# Tuning a nanobody against a Methanosarcinaceae carrier domain

The target was a carrier domain-containing protein from Methanosarcinaceae. The site was largely helical, with hydrophobic I39, L41 and L42 leading into acidic E43, D46 and E50, next to a stretch running from E55 to D67.

Target sequence: MEQVRDNILDYLKENSFMEREAVLGDNDSLTQNGIMDSIGLLELIDYICETYSIEIPEEMLTPENFDSLEGITTLINRLAK

Starting nanobody: QVQLQESGGGLVQAGGSLRLSCAASGSGGISASAGWYRQAPGKQRELLASISFLGRTNYADSVKDRFTISRDNAKNTVYLQINSLKPEDTAVYYCNSLFLDETFEFERYWGQGTQVTVSS

The predicted pose of the binder on its target:
């Protein structure tokens, strides 16, 4: 859903992971673009779990799931029903 | 590699309290989440409490009003305050922590356990 993607993008901008004017494609790497480090990832995971009232199974905690807006959005939509 | 060591267990009278500690040592990243489990003889290990990186907690219903999980990220230590202890709380208590390394890989570690014995 577009809403989830936009929520995550807003989170990244509001928490200074990226500039508010920056453009980020849905499949752009968050780590390679310098948007995400290990602390940032853990903070994002907490935000997701709280915001969507979900628990992320350990087997889904992979770089492929968290390294792009598309990956994160897909994961949330799967777990939130 | 990360090693987890529990401490703070022991013998206590019913109604008493203990504070369990789980200290992480070694190299290998940041503690993402942590939890406390217990296992009584002949029973399966059960999750008691968990805590996220930013401090979000969850508790099993059986201990919700008596146990409190907390963490000190600067010390890589997780705590479990266990109050109003009953003989039914007698078990080996284990901590567990999920670590995120610099290559963005998660790995779970378990401690060796600390015995808690509650006498009537």
């Amino acid at each position: 859903m577009e809403q989830v993607r936009d929520n995550i993008l807003d989170y990244l901008k509001e928490n200074s992971f990226m500039e508010r004017e920056a453009v980020l494609g849905d499949n752009d790497s968050l780590t390679q673009n310098g948007i995400m480090d290990s602390i940032g990832l853990l903070e994002l995971i907490d935000y997701i779990c709280e915001t969507y009232s979900i628990e992320i199974p350990e087997e889904m905690l992979t770089p492929e799931n968290f390294d792009s807006l598309e990956g994160i959005t897909t994961l949330i939509n799967r777990l939130a029903k | 590699q990360v090693q987890l060591q529990e401490s703070g267990g022991g013998l206590v009278q019913a109604g008493g309290s203990l504070r369990l500690s789980c200290a992480a040592s070694g190299s290998g990243g940041i503690s993402a989440s942590a939890g406390w489990y217990r296992q009584a003889p002949g029973k399966q290990r059960e999750l008691l409490a968990s805590i996220s990186f930013l401090g979000r907690t969850n508790y099993a219903d059986s201990v919700k009003d008596r146990f409190t999980i907390s963490r000190d990220n600067a010390k890589n230590t997780v705590y479990l305050q266990i109050n109003s202890l009953k003989p039914e709380d007698t078990a080996v208590y284990y901590c567990n922590s999920l670590f995120l390394d610099e290559t963005f890989e998660f790995e779970r570690y378990w401690g060796q356990g600390t015995q808690v014995t509650v006498s009537s």

All structures and binding changes here came from computation, and none was observed in an experiment. Numbering is sequential along each chain, with no antibody scheme. Every mutation was in the binder, and each step was built on and compared with the running best.

## The CDRs and the target's S38–E50 face

Step 1 combined I30V, F53H, R56L and F104W. I30 had touched the target's S38, I39 and L42, while F53 lay against I39, L42 and E43 and made a backbone hydrogen bond to D46. R56 had met C49, and F104 had met T31, D37 and S38. The result was probably a far worse binder. No reliable pose emerged, so contacts could not explain the loss.

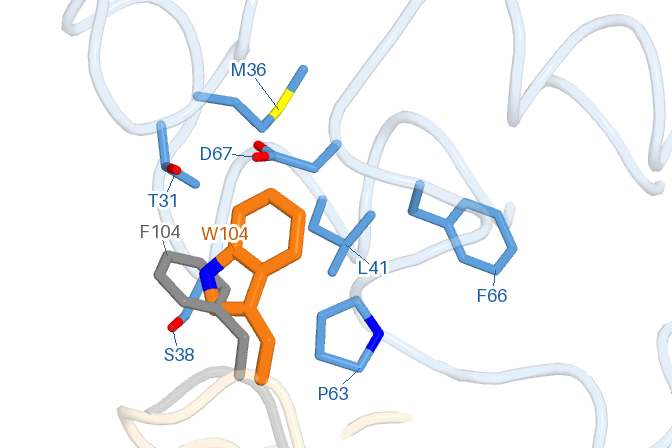
F104W near target T31, S38, L41 and F66, with the old side chain gray, the new one orange and target residues blue. Here and below, any dashes link polar atoms that lie close in one sampled model; the text counts only contacts that most of the models share.

Step 2 made L98H and F104Q, replacing a leucine against the target's E58 and the phenylalanine by T31, D37 and S38. Modeling suggested a large loss of affinity. The binder again could not be placed with confidence, though making both hydrophobic residues polar may have removed needed anchors.

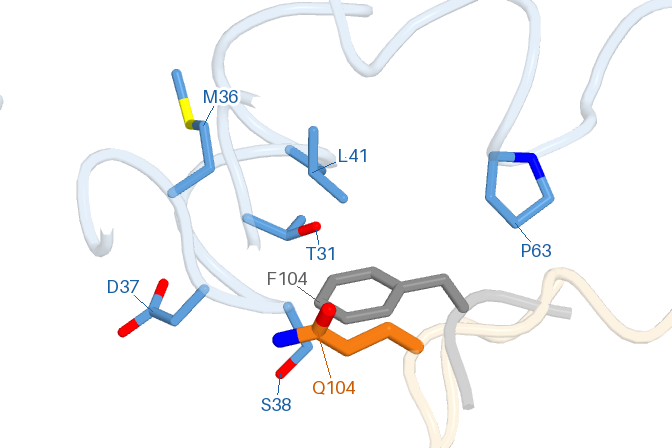
F104Q with target T31, D37, S38 and L41.

Step 3 paired L54A with R56W. L54 had rested on the target's E43 and D46, and R56 on C49. This variant was predicted to bind worse. A54 kept its backbone bond to D46 but no longer reached E43, and W56 lay against E50. The binder's S52 lost its hydrogen bond to D46 and F53 left I39 and E43, suggesting that CDR2 had loosened.

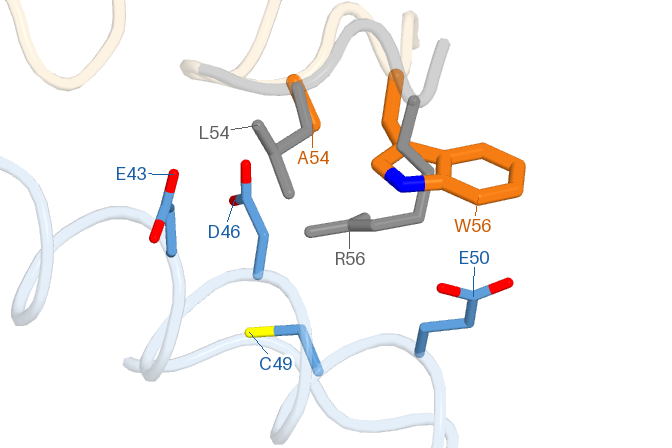
L54A and R56W with target E43, D46, C49 and E50.

## Binder positions 33 and 56 and their surroundings

Step 4 tried S33R alone, at a serine with no consistent target contact. It rendered the binder more potent in the prediction and became the running best. R33 hydrogen-bonded to the backbone of the target's I56, and the binder's E105 picked up P63. Arginine probably supplied the reach that serine lacked, along with a charge suited to an acidic target.

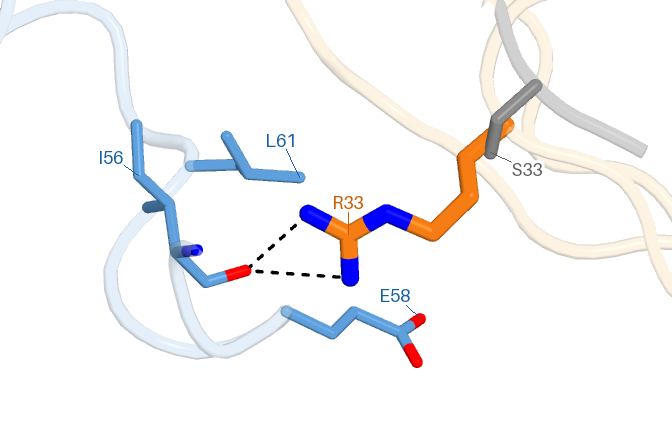
S33R with target I56, E58 and L61.

Step 5 made R33F and R56V, replacing the arginines that contacted the target's I56 backbone and C49. For this pair, much looser binding was expected. F33 touched I45 and V56 touched E50, but these contacts apparently could not replace a hydrogen bond and two positive charges.

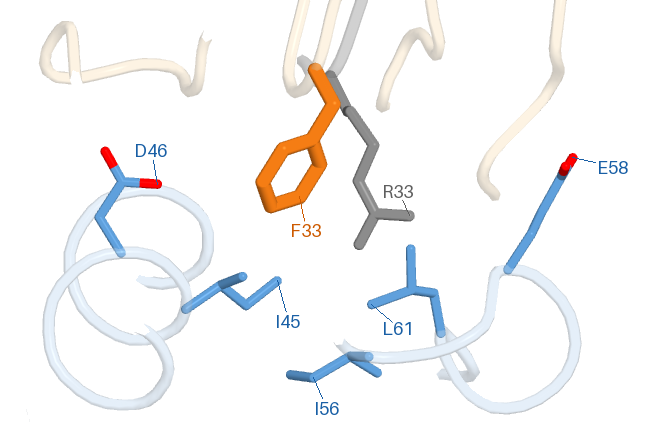
R33F with target I45, D46, I56 and L61.

Step 6 combined R33Y, N58R, L100I and E105L. R33 had bonded to the target's I56 backbone and N58 to E55, while L100 touched S38, L41 and L42 and E105 touched P63. This was probably a worse binder. Y33 lay against L61, R58 formed a salt bridge with E55, and I100 and L105 kept the old partners. Losing the I56 bond may have outweighed the new bridge, but no mutation was isolated.

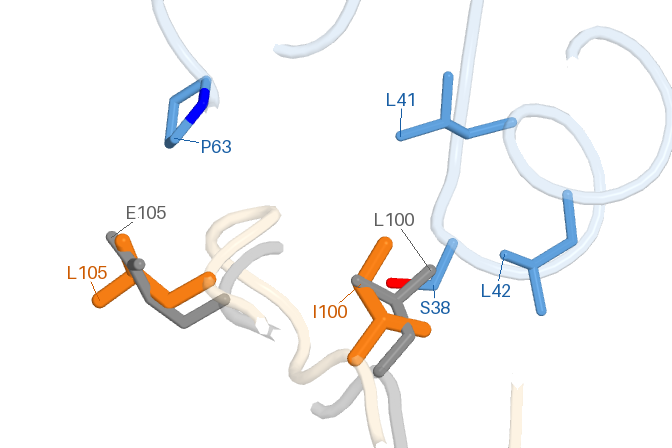
L100I and E105L with target S38, L41, L42 and P63.

Step 7 tested R56L alone, at the arginine against the target's C49. Modeling suggested that the binder lost affinity. L56 only grazed D46 and E50, and a backbone bond gained between the binder's F53 and D46 did not compensate. A long, positive side chain likely suited this acidic patch better, although R56 had shown no salt bridge.

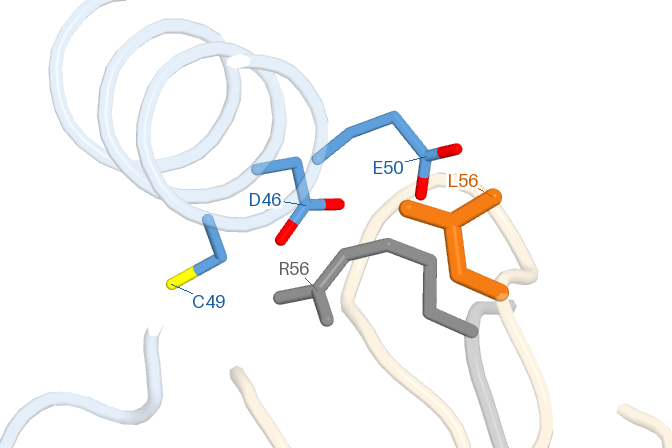
R56L with target D46, C49 and E50.

## CDR2 at E43 and CDR3 at S38

Step 8 introduced L54R, D101Y, T103I and R108S. L54 had touched the target's E43 and D46, D101 had a backbone bond to S38, T103 brushed P63, and R108 formed a salt bridge with E58. The variant was predicted to bind better, and all four mutations were carried forward.

R54 added a salt bridge to E43 while keeping the backbone bond to D46. Y101 had no lasting contact, but I103 took over the bond to S38 and settled against T31, D37, S38 and L41. S108 hydrogen-bonded to E58, and the binder's F104 shifted from T31 toward L41 and T62. Both charge pairing and a reseated CDR3 were plausible causes.

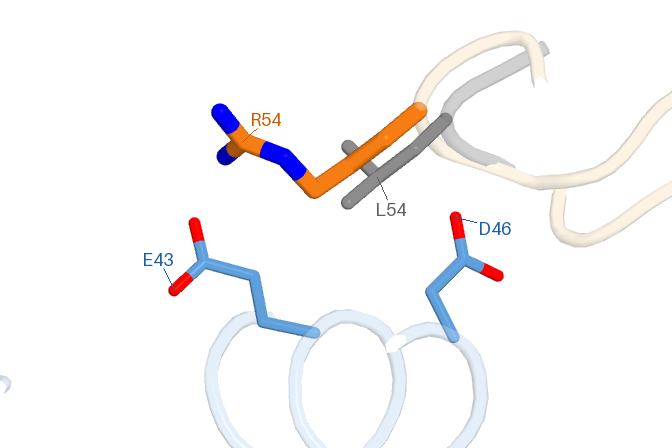
L54R with target E43 and D46.

## The CDRs around L42 and I56

Step 9 made I30L, where isoleucine had touched the target's I39 and L42. It left the binder about equally potent in the prediction and was not kept. L30 held both contacts and added S38, while the binder's F53 lost its backbone bond to D46. The two similar side chains seemed interchangeable here.

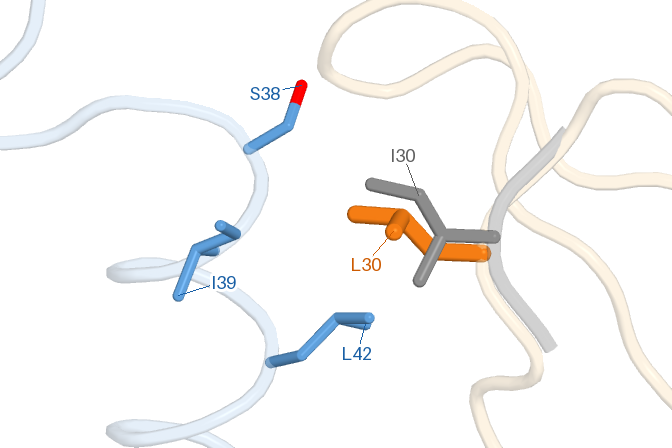
I30L with target S38, I39 and L42.

Step 10 paired I30F with L98F, at residues that had touched the target's I39 and L42, and E58, respectively. For this design, the model predicted much looser binding. The rings added S38 and L61, but the binder's R56 left E50, I103 lost some contact with S38, and F106 left L42. The extra bulk may have displaced neighbors.

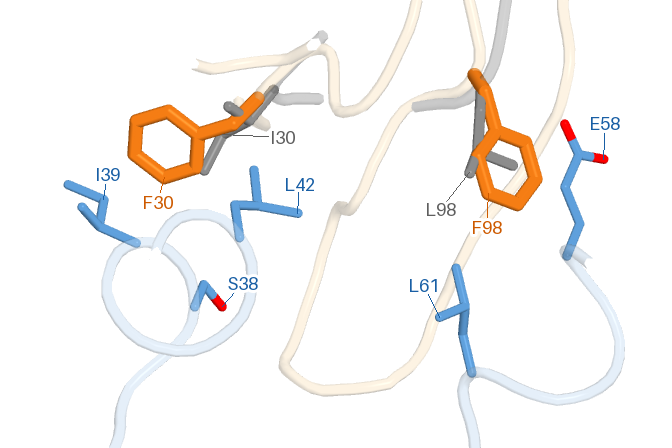
I30F and L98F with target S38, I39, L42, E58 and L61.

Step 11 tested R33Y alone, replacing the arginine bonded to the target's I56 backbone. It was probably a worse binder. Y33 found no stable partner, and the binder's F53–D46 and S108–E58 hydrogen bonds disappeared too. Tyrosine evidently could not supply arginine's flexible reach and charge.

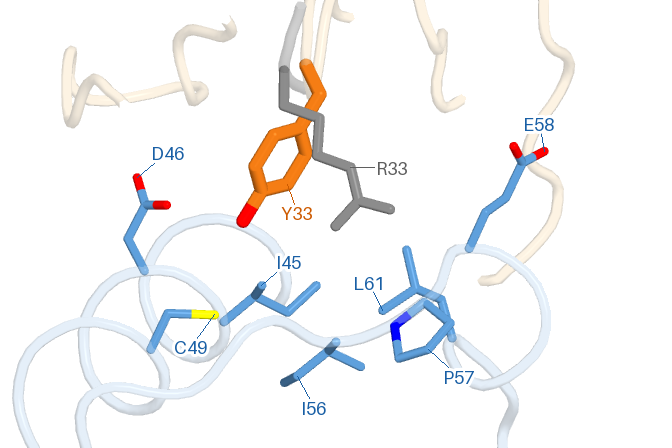
R33Y with target I45, I56, E58 and L61.

Step 12 combined R33D, S52R, F53Y and F106I. R33 had bonded to the target's I56 and S52 to D46. F53 had contacted I39, L42, E43 and D46, and F106 had covered L41, L42 and L61. Modeling suggested a steep drop in affinity. R52 formed a salt bridge with E55, but D33 had no regular contact, Y53 kept only I39 and L42, and I106 only L61. Reduced hydrophobic cover and an acid facing an acidic target could both have contributed.

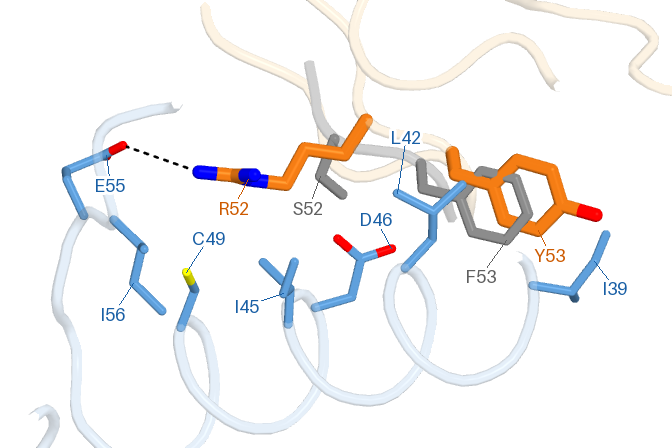
S52R and F53Y with target I39, L42, D46 and E55.

## CDR1 and CDR2 beside D46

Step 13 made G28P and S52P. G28 had no persistent target contact, and S52 had hydrogen-bonded to D46. The variant was predicted to bind better and became the running best. P28 stayed off the target and P52 only skimmed D46, but the binder's G55 and R56 gained backbone bonds to D46 and E50, respectively. Proline restricts the backbone and may have held the loops in a favorable shape, though neither mutation was tested alone.

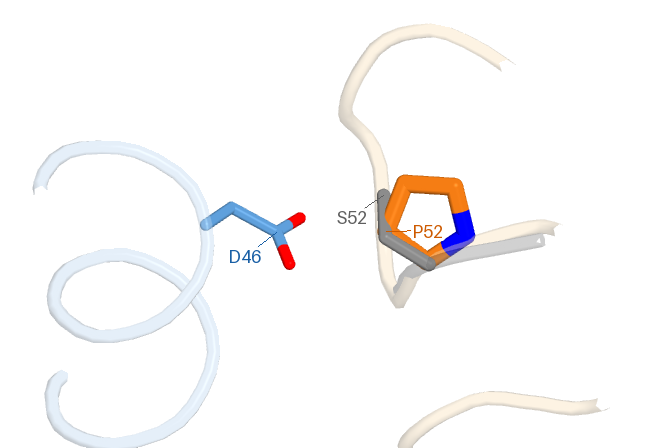
S52P with target D46.

Step 14 tried A32W, at an alanine against the target's L42. It rendered the binder far less potent in the model. W32 touched L42, I45 and L61 and hydrogen-bonded to D46. However, the binder's R33 traded its I56 bond for a salt bridge with D46, and the G55 and R56 backbone bonds vanished. The large ring probably gained its contacts by wedging better ones apart.

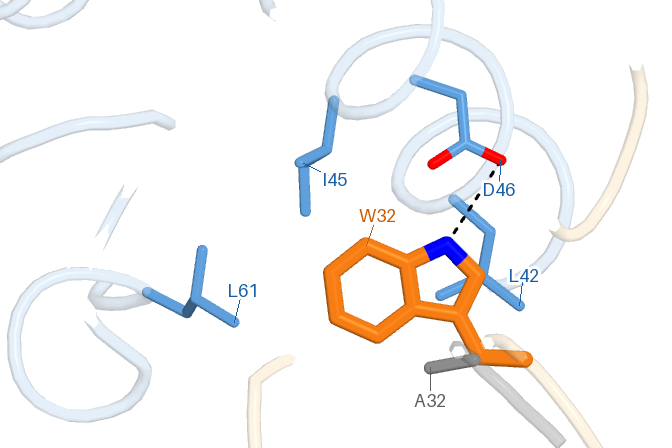
A32W with target L42, I45, D46 and L61.

Step 15 made I30T, where isoleucine by now touched only the target's L42. With this mutation, predicted binding was about level with the running best, which stayed in place. T30 kept the L42 contact, suggesting that a smaller, partly polar side chain sufficed.

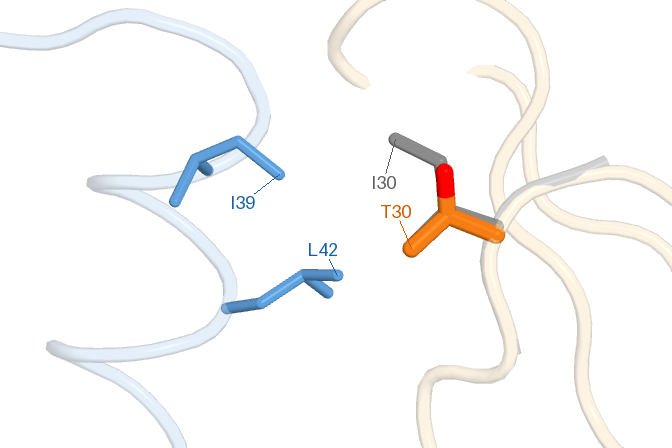
I30T with target I39 and L42.

## CDR3 from S38 to D67

Step 16 combined I103Q, F104W, E107K and S108F. I103 had touched the target's D37 and bonded to S38, and F104 had lain among L41, T62, P63, F66 and D67. E107 had grazed E58, to which S108 hydrogen-bonded. This was probably a much worse binder. Q103 and K107 made no dependable contact, W104 traded T62 for T31 and M36, and F108 merely leaned on E58. The lost hydrogen bonds offered a likely explanation.

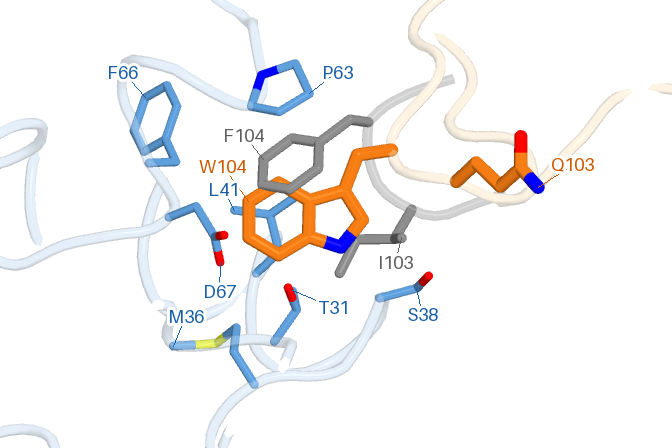
I103Q and F104W with target T31, M36, S38, L41, P63 and F66.

## L42 and its flanks

Step 17 paired A32Y with R56N. A32 had touched the target's L42, and R56 had a backbone bond to E50. Modeling suggested that the binder lost affinity. Y32 still touched L42 and N56 hydrogen-bonded to E50, so contacts explained little. Bulk at 32 or lost charge at 56 would each fit earlier steps.

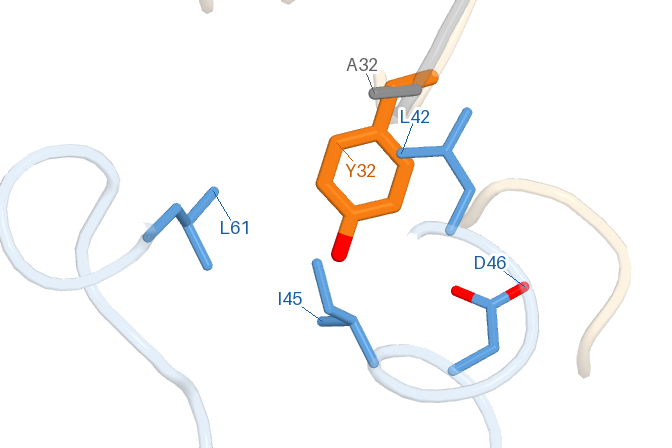
A32Y with target L42, I45, D46 and L61.

Step 18 combined I30R, R33S, L100V and S108G. I30 had touched the target's L42, L100 had touched S38 and L42, and R33 and S108 had bonded to I56 and E58. The variant was predicted to bind far worse. R30 reached I39 and L42, and G108 held E58 through its backbone. But S33 lost I56, V100 lost S38, and the binder's I103 lost its bond to S38. Reversing S33R probably accounted for part of the drop.

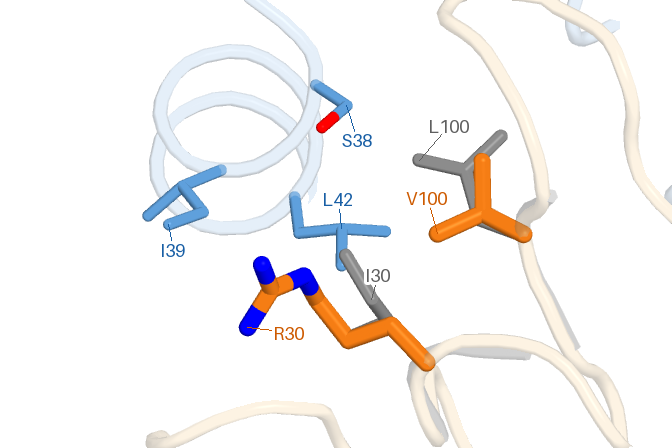
I30R and L100V with target S38, I39 and L42.

## What the target wanted

The overall best came from step 13 and carried G28P, S33R, S52P, L54R, D101Y, T103I and R108S. It was predicted to bind far better than the start, with a confidently modeled interface.

Final nanobody: QVQLQESGGGLVQAGGSLRLSCAASGSPGISARAGWYRQAPGKQRELLASIPFRGRTNYADSVKDRFTISRDNAKNTVYLQINSLKPEDTAVYYCNSLFLYEIFEFESYWGQGTQVTVSS

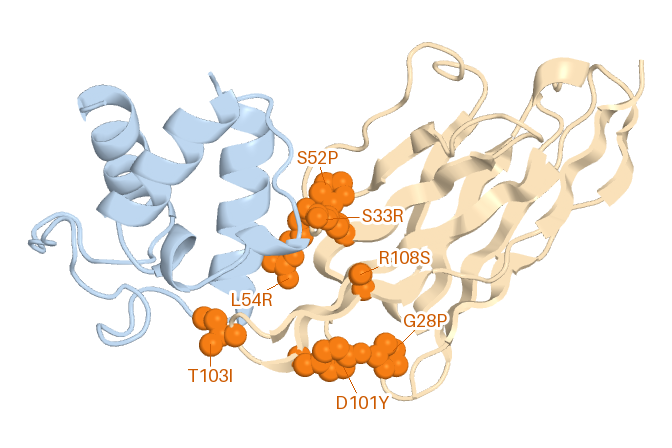
The final complex, with the target pale blue, the binder pale orange and side chains that differ from the start as orange spheres.

The predictions favored a hydrophobic center, with the binder's F53, L100 and F106 around the target's L42, I103 against D37 and S38, and F104 among L41, P63 and F66. Around it they favored arginines, with R33 reaching the I56 backbone, R54 pairing with E43, and R56 beside E50. Backbone bonds from CDR2 to D46 and E50 and from I103 to S38 completed the interface, along with S108's hydrogen bond to E58.

The firmest lessons came from single mutations, which favored arginine at binder positions 33 and 56 and a small residue at 32, while 30 tolerated leucine or threonine. Support for the prolines, R54 and the CDR3 residues came only from combinations. The predictions argued against trading those arginines for hydrophobic or aromatic residues, and against bulk that added contacts at the expense of existing hydrogen bonds.